The site on this target, a bacterial C4-type zinc ribbon domain-containing protein, poses a problem of mixed chemistry. Two helices joined by a short loop expose a strip of hydrophobic side chains bordered by charged ones. A binder has to cover the oily surface while accommodating polar groups that are costly to take out of water.

Target sequence: MVEGESDERKKSREEVEIINEIKQIDELLSRFERILEELSENGLPEEEVEMILQELRDISSGKENLVTRIRRQIRNLYERFYERYRESAITTINADGFCQACFVRATPRQVADIKTGRKLVFCESCGRILIWRGEDNEKD

Starting minibinder, 82 residues: SRVLRDLARAVRRVVAEPPNPGTAARMLLAYRAASERAGGLSIELLQLWSDVLAAYAAYYRTRGTPEELREDARRRIERRLQ

In silico complex, binder last:
């Protein structure tokens, strides 16, 4: 922890970290849903489909514990966007500063704020929460 | 971590058997056991589980030459478990 950092900045940094975790869970839930749809289409028995569906519901329930830890106004915004956009409710910028959901470029100030991870930034075009993931070295 | 290694071992045992209707259920049970030992929701376990399930779905989709396709799915899972 940086000496002299205010309680307010610590809370904002924690909130950004929680939102990163929520985004990861949303992406994973979306991936699980696509995998389950494929398995169901290829004849996985309905009993097994229901077992996996129940696990997805349990994962969503666990996500809600994280969602309740962010500020109420931000939580309400996220929930409205999730209902409409699912895993795109929270989005990223690329190295050039473009929102990966609507493809409008964030301002230089916003890009700087996003990359520090110290406060929440919203896309001025689509309103989504923007986070930074850095360059992804993970391979498929 | 030890929890991830235990899940990997359990999944390897499940996918070593010939394909059968209960394979997805057994993989889910392995995941639930690992999750309980980790104390709940874990991004690392979820990522591993999604990779495993995706590899199994690819295997399940292509049931032409089961041994060859099962071996390919096994290799994909093994790569992710390292």

All structures and binding outcomes here are computed predictions, not measurements.

At the start, binder helix 3 lies along target Leu28, Phe32, Ile35 and Leu39, while binder helix 2 faces target Met51, Ile52 and Glu55. Each round makes an edit to the current lead, the best binder so far, beginning with this design.

## Round 1: Ala54 to Leu

Binder Ala54, in helix 3, rests against target Ile35. The Leu variant is predicted to underperform the current lead and is set aside. Leucine touches the same isoleucine and finds no new partner, so its extra bulk may simply be awkward to accommodate.

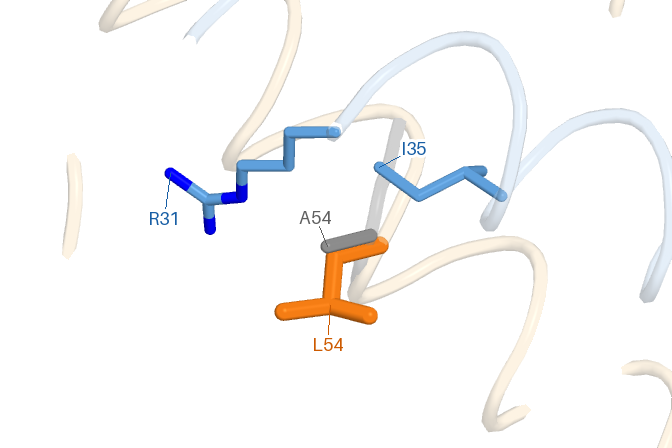
Binder Ala54 to Leu, with the old side chain in gray, the new one in orange, and target Arg31 and Ile35 in blue. These views use one predicted model apiece and draw its polar contacts as dashes; some don't hold up in repeat predictions, and the text doesn't count them.

## Round 2: Tyr56 to Arg

Further along helix 3, binder Tyr56 lies against target Leu39. Incorporating Arg is expected to reduce affinity sharply, so Tyr stays. The variant has no reliable modelled placement on the target. Trading an aromatic ring for a flexible, charged chain plausibly removes useful cover from the leucine.

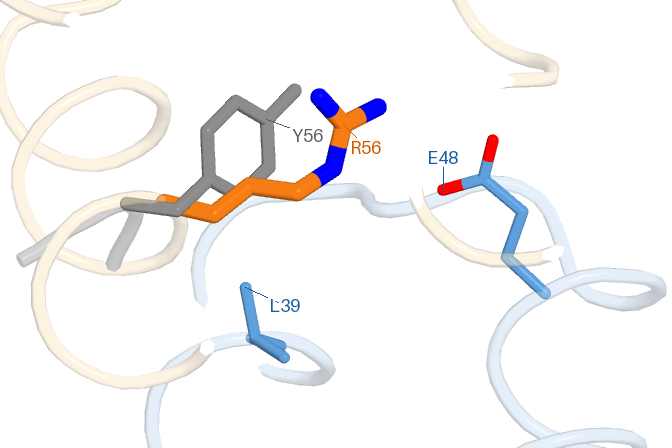
Binder Tyr56 to Arg, shown with target Leu39 and Glu48.

## Round 3: Asn20 to Asp

Binder Asn20 sits in a loop and has no consistent contact with the target. The predicted interaction with the Asp variant suffers badly, and the edit is dropped. No dependable binding geometry emerges. Contacts do not explain this, though the added negative charge might disturb the loop or be unwelcome near an acidic target surface.

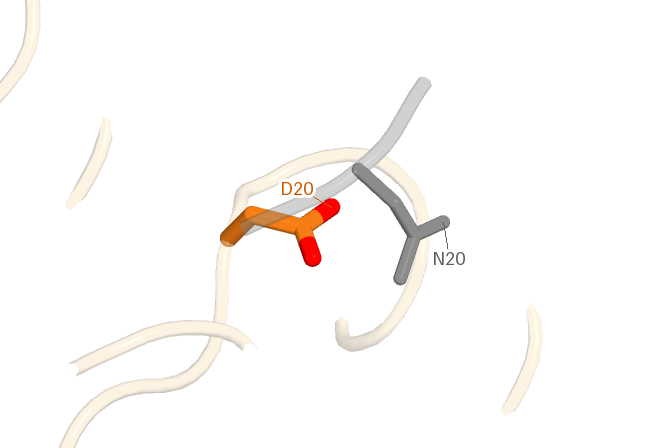
Binder Asn20 to Asp, overlaid on the earlier design's pose, with no target residue near enough to draw.

## Round 4: Leu46 to Val

From helix 3, binder Leu46 reaches target Leu28, Phe32 and Ile59, spanning both helices of the site. Here Val greatly lowers predicted binding, so Leu is retained. The variant cannot be placed with confidence. Valine is shorter and less suited to a helix, and may fail to fill this hydrophobic patch.

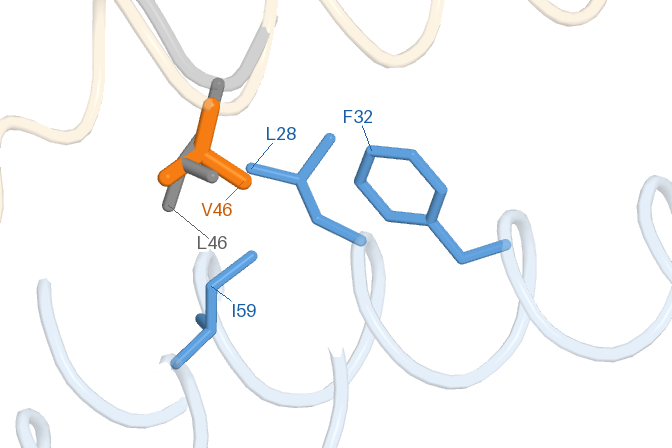
Binder Leu46 to Val among target Leu28, Phe32 and Ile59.

## Round 5: Tyr56 to Val

This edit puts a small hydrophobic residue in place of binder Tyr56, the neighbour of target Leu39. The variant is computed to fall far below the current lead and is discarded. Its position on the target is uncertain. Since neither Arg nor Val substitutes, the broad aromatic ring probably matters, for covering the leucine or supporting the binder's fold.

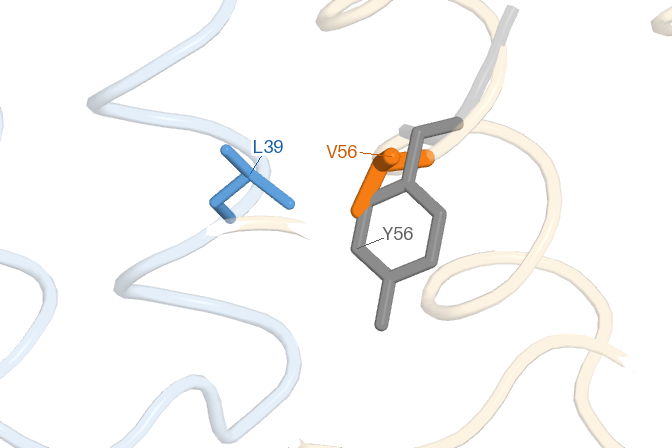
Binder Tyr56 to Val beside target Leu39.

## Round 6: Ser35 to Arg

Binder Ser35, in helix 2, makes no lasting contact with the target. Incorporating Arg is predicted to boost affinity, and this variant becomes the current lead.

Arg35 forms a salt bridge with target Glu55. Elsewhere, binder Tyr31 gains a hydrogen bond to that glutamate, and the backbone of binder Ala25 gains one to target Glu48. Packing is lost between binder Leu46 and target Phe32, and between binder Arg61 and target Glu38. The likely benefit is that a long, positive side chain reaches an acidic group beyond serine's range.

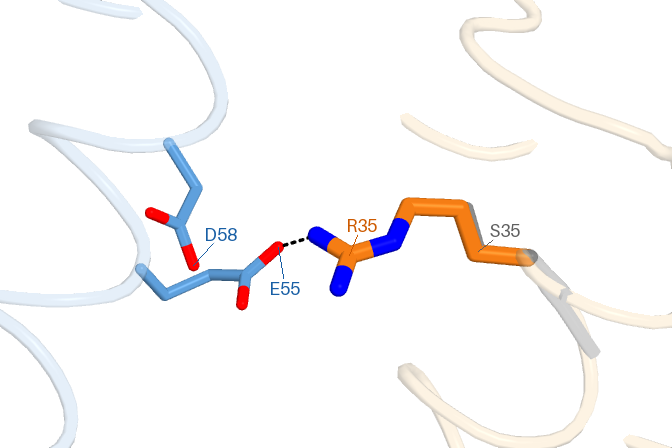
Binder Ser35 to Arg, shown with target Glu55 and Asp58.

## Round 7: Ala54 to Val

With Arg35 in place, binder Ala54 still touches target Ile35. The modelled interaction with the Val variant suffers heavily, so Ala remains. Valine keeps that contact, but binder Leu53 leaves target Leu39, and the backbone bond from binder Ala25 to target Glu48 disappears. Together with the Leu result, this suggests that the helices approach too closely here for a larger side chain.

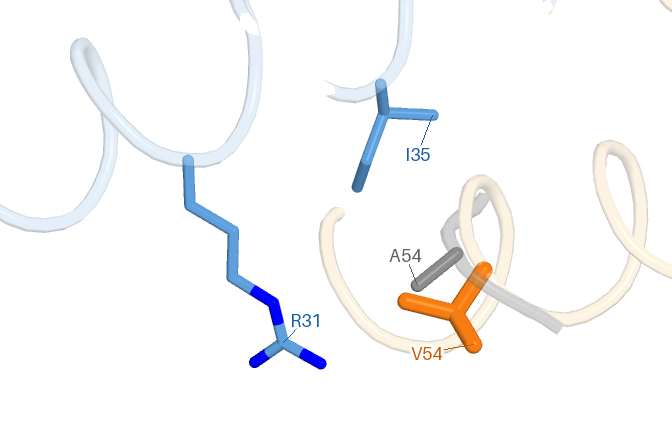
Binder Ala54 to Val near target Arg31 and Ile35.

## Round 8: Tyr60 to Arg

Near the end of helix 3, binder Tyr60 lies against target Leu39, Asn42, Gly43 and Leu44, and hydrogen bonds to the Gly43 backbone. Here Arg raises predicted binding by a wide margin. The current lead now carries both Arg35 and Arg60.

Arg60 gives up the ring's packing and hydrogen bonds to the backbone of target Asn42 and Gly43. Farther away, binder Leu41, Ile43 and Leu46 pick up contacts with target Ile59, Leu28 and Phe32, respectively. Hydrogen bonds from binder Tyr31 to target Glu55 and from binder Arg63 to target Asn42 are lost. Arginine probably suits this spot because a target helix ends here, leaving backbone carbonyls available to a positively charged donor.

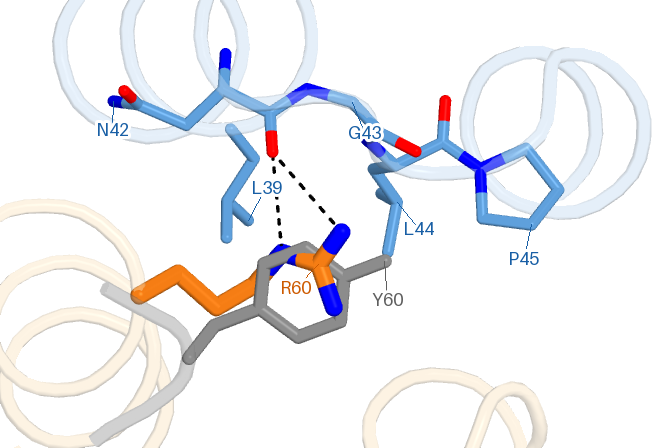
Binder Tyr60 to Arg with target Leu39, Asn42, Gly43, Leu44 and Pro45.

## Round 9: Trp49 to Phe

Binder Trp49, in helix 3, contacts target Phe32 and Glu55. The Phe variant roughly matches the current lead in predicted binding, and Trp is kept. The smaller ring still meets target Phe32 but no longer touches the glutamate, which suggests that the aromatic contact is the more useful part.

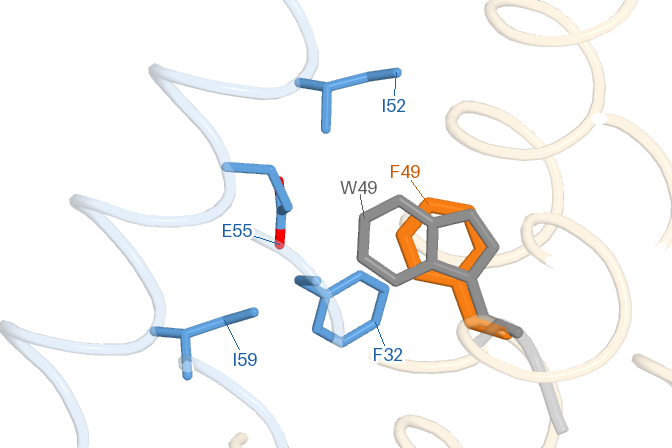
Binder Trp49 to Phe among target Phe32, Ile52, Glu55 and Ile59.

## Round 10: Leu53 to Trp

Binder Leu53, midway along helix 3, nestles against target Phe32, Ile35 and Leu39. Incorporating Trp is expected to reduce affinity steeply, so the edit is not kept.

Tryptophan retains these partners and also reaches target Ile52. However, binder Leu28 loses that same isoleucine, binder Ala25 loses its packing against target Glu48, and binder Leu46 loses target Phe32. The large ring appears to make room for itself at the expense of the surrounding fit.

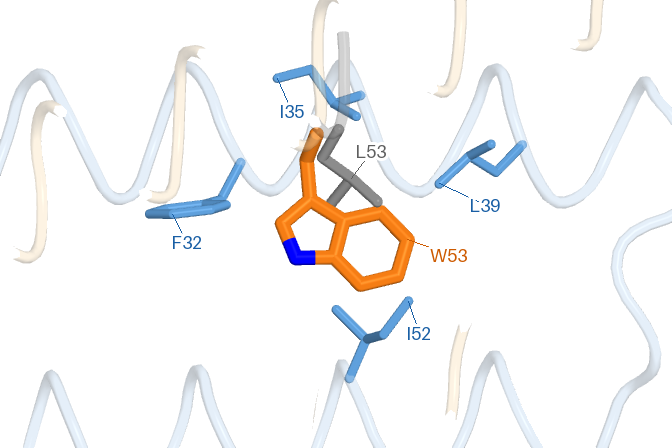
Binder Leu53 to Trp with target Phe32, Ile35, Leu39 and Ile52.

## Round 11: Leu28 to Ile

On helix 2, binder Leu28 touches target Met51, Ile52 and Glu55. The computed interaction with the Ile variant suffers greatly, and Leu stays. Isoleucine has the same partners, and binder Ala24 and Arg32 even add packing against target Glu48 and Glu55, respectively. The contacts therefore leave the result unexplained, though branching next to the backbone may strain the helix or the fit.

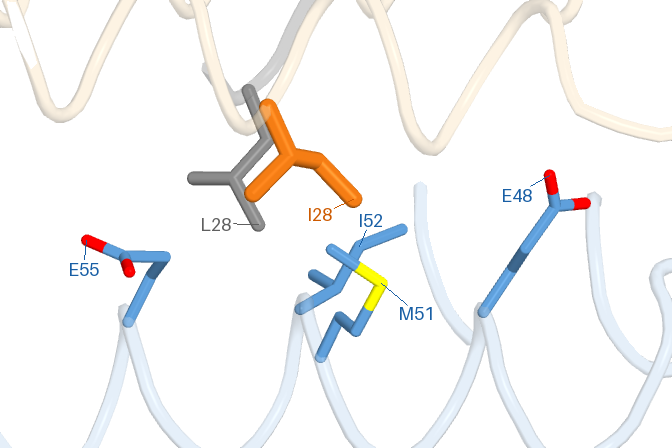
Binder Leu28 to Ile alongside target Glu48, Met51, Ile52 and Glu55.

## Round 12: Arg35 to His

Binder Arg35 holds a salt bridge from helix 2 to target Glu55. Here His lowers modelled binding severely, so Arg is retained. Histidine finds no stable target partner, and binder Leu41, Ile43 and Leu46 lose the contacts gained in round 8. Like serine, it is shorter than arginine and mostly uncharged, which probably prevents it from pairing with the glutamate.

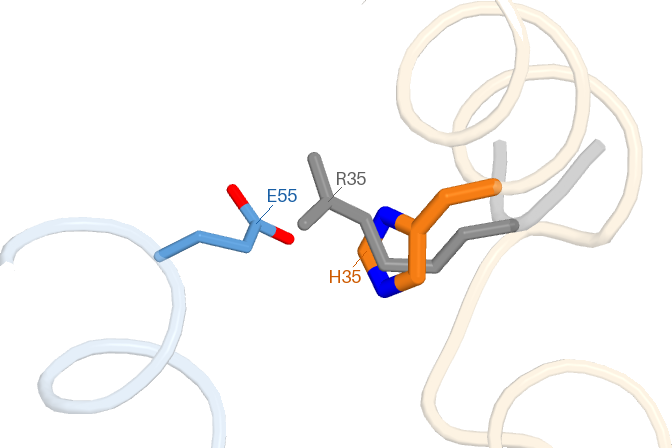
Binder Arg35 to His, shown with target Glu55.

## Round 13: Leu53 to Phe

This edit places a phenyl ring where binder Leu53 meets target Phe32, Ile35 and Leu39. The variant is predicted to trail the current lead by a long way and is dropped.

Phe keeps those contacts and adds target Ile52, while binder Arg35 gains a salt bridge to target Asp58. Yet binder Leu41, Ile43 and Trp49 part from target Ile59, Leu28 and Glu55, respectively. As with Trp, a bulkier residue at the centre seems to unsettle packing elsewhere.

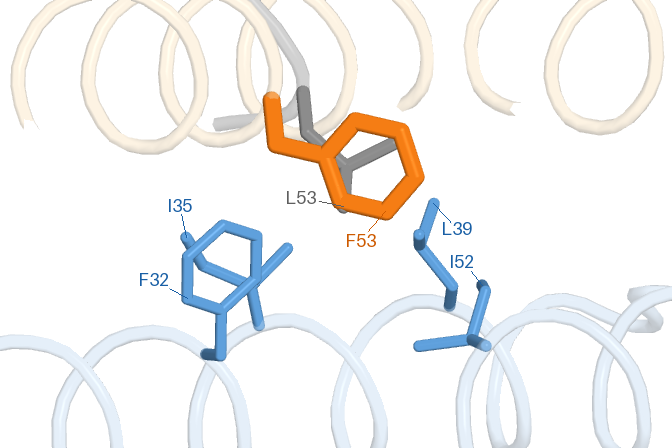
Binder Leu53 to Phe among target Phe32, Ile35, Leu39 and Ile52.

## Round 14: Ser50 to Val

Binder Ser50, in helix 3, fits against target Arg31 and Phe32 and hydrogen bonds to the arginine. Incorporating Val is predicted to cut affinity sharply, so Ser stays.

Valine adds contact with target Leu28 but cannot make the hydrogen bond. Binder Arg60 now touches target Leu44, while binder Leu41, Ile43 and Leu46 give up their gains from round 8. The likely cost is nonpolar bulk beside a charged group that previously had a hydroxyl partner.

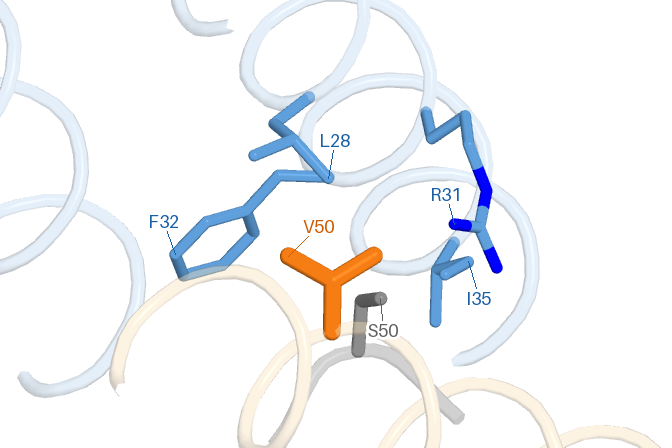
Binder Ser50 to Val with target Leu28, Arg31, Phe32 and Ile35.

## Round 15: Leu53 to His

Histidine now replaces binder Leu53 in its contact patch of target Phe32, Ile35 and Leu39. The predicted interaction suffers severely, and the current lead is unchanged. No trustworthy arrangement of the complex is found. A polar ring is probably costly to bury here, and the Trp, Phe and His results together suggest that flat rings fit less well than leucine.

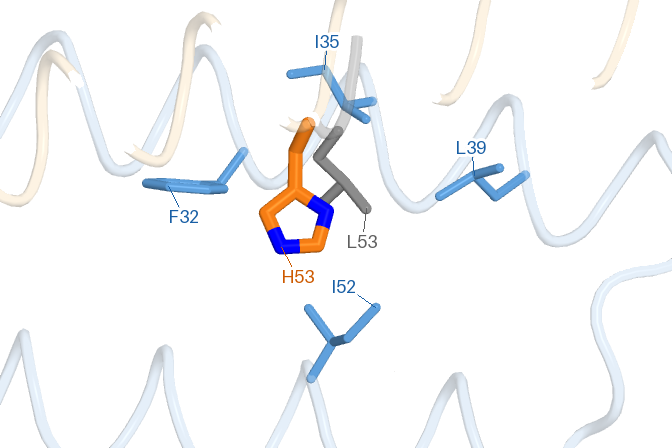
Binder Leu53 to His, overlaid on the earlier design's pose, with target Phe32, Ile35, Leu39 and Ile52.

## Round 16: Ser50 to Ile

Binder Ser50, which touches target Phe32 and hydrogen bonds to target Arg31, is exchanged for isoleucine. Here the edit greatly lowers computed binding and is discarded. Ile touches both residues and reaches target Leu28, but the hydrogen bond is gone. Binder Leu28 also loses target Ile52, and binder Leu46 loses target Phe32. As with Val, added hydrophobic contact apparently cannot replace a small polar side chain.

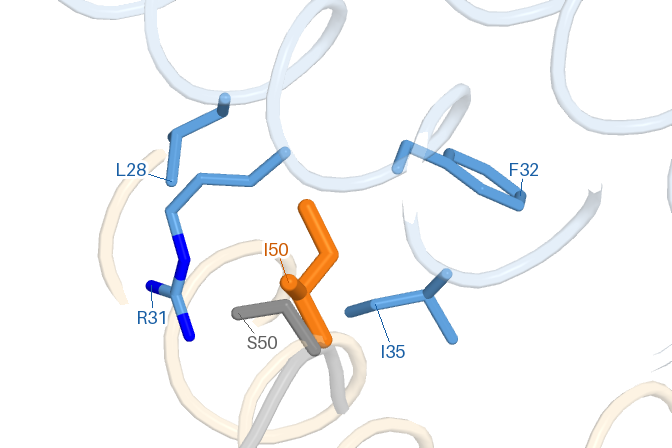
Binder Ser50 to Ile near target Leu28, Arg31, Phe32 and Ile35.

## Round 17: Arg60 to Gln

Binder Arg60, in helix 3, hydrogen bonds to the backbone of target Asn42 and Gly43. The Gln variant is predicted to underperform the current lead by a large margin, so Arg remains. Glutamine rests against target Asn42 without making those bonds. Although it can donate hydrogen bonds, it probably lacks the reach and positive charge that suit this helix end.

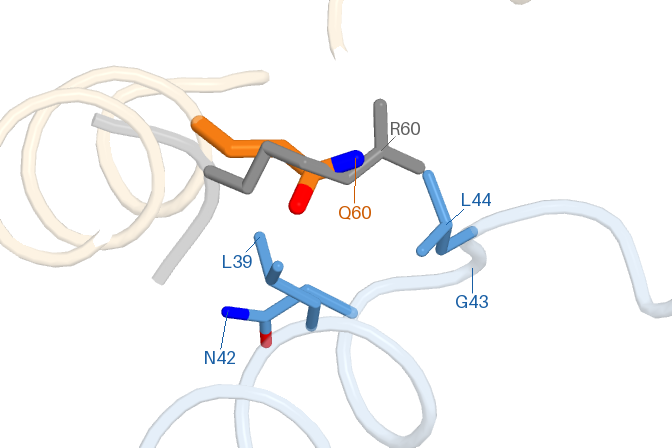
Binder Arg60 to Gln beside target Leu39, Asn42, Gly43 and Leu44.

## The resulting design

The best design overall is the one from round 8, carrying Ser35 to Arg and Tyr60 to Arg. It is predicted to bind far better than the starting design, and its interface is modelled with confidence.

Final sequence: SRVLRDLARAVRRVVAEPPNPGTAARMLLAYRAARERAGGLSIELLQLWSDVLAAYAAYRRTRGTPEELREDARRRIERRLQ

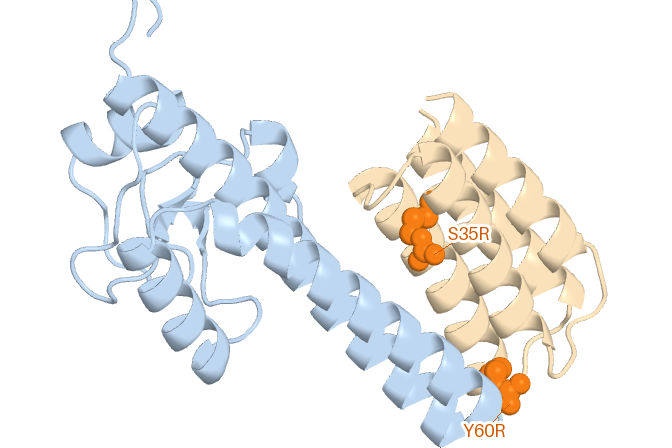
The whole final complex, with the target in pale blue, the binder in pale orange, and the edited binder side chains Arg35 and Arg60 as orange spheres.

## What this target wants

The predictions favor a closely fitted hydrophobic centre. Leucine is preferred at binder position 28 against target Met51 and Ile52, at position 46 against target Leu28, Phe32 and Ile59, and at position 53 against target Phe32, Ile35 and Leu39. Binder Tyr56 supplies a ring beside target Leu39, and either Trp or Phe serves at binder position 49 against target Phe32. Small residues do best at binder positions 50 and 54, with Ser hydrogen bonding to target Arg31 and Ala lying against target Ile35.

At the edges, the predictions favor long, positive side chains: binder Arg35 pairs with target Glu55, and binder Arg60 bonds to the backbone of target Asn42 and Gly43. Charge seems to need a suitable partner, since Arg fares poorly at binder position 56.

On the binder, the predictions argue against rings at position 53, larger hydrophobic residues at 50 and 54, branching next to the backbone at 28, 46 and 56, shorter neutral replacements for Arg35 or Arg60, and Asp at loop position 20. They favor preserving the fit across the whole interface over gaining an extra contact at one spot.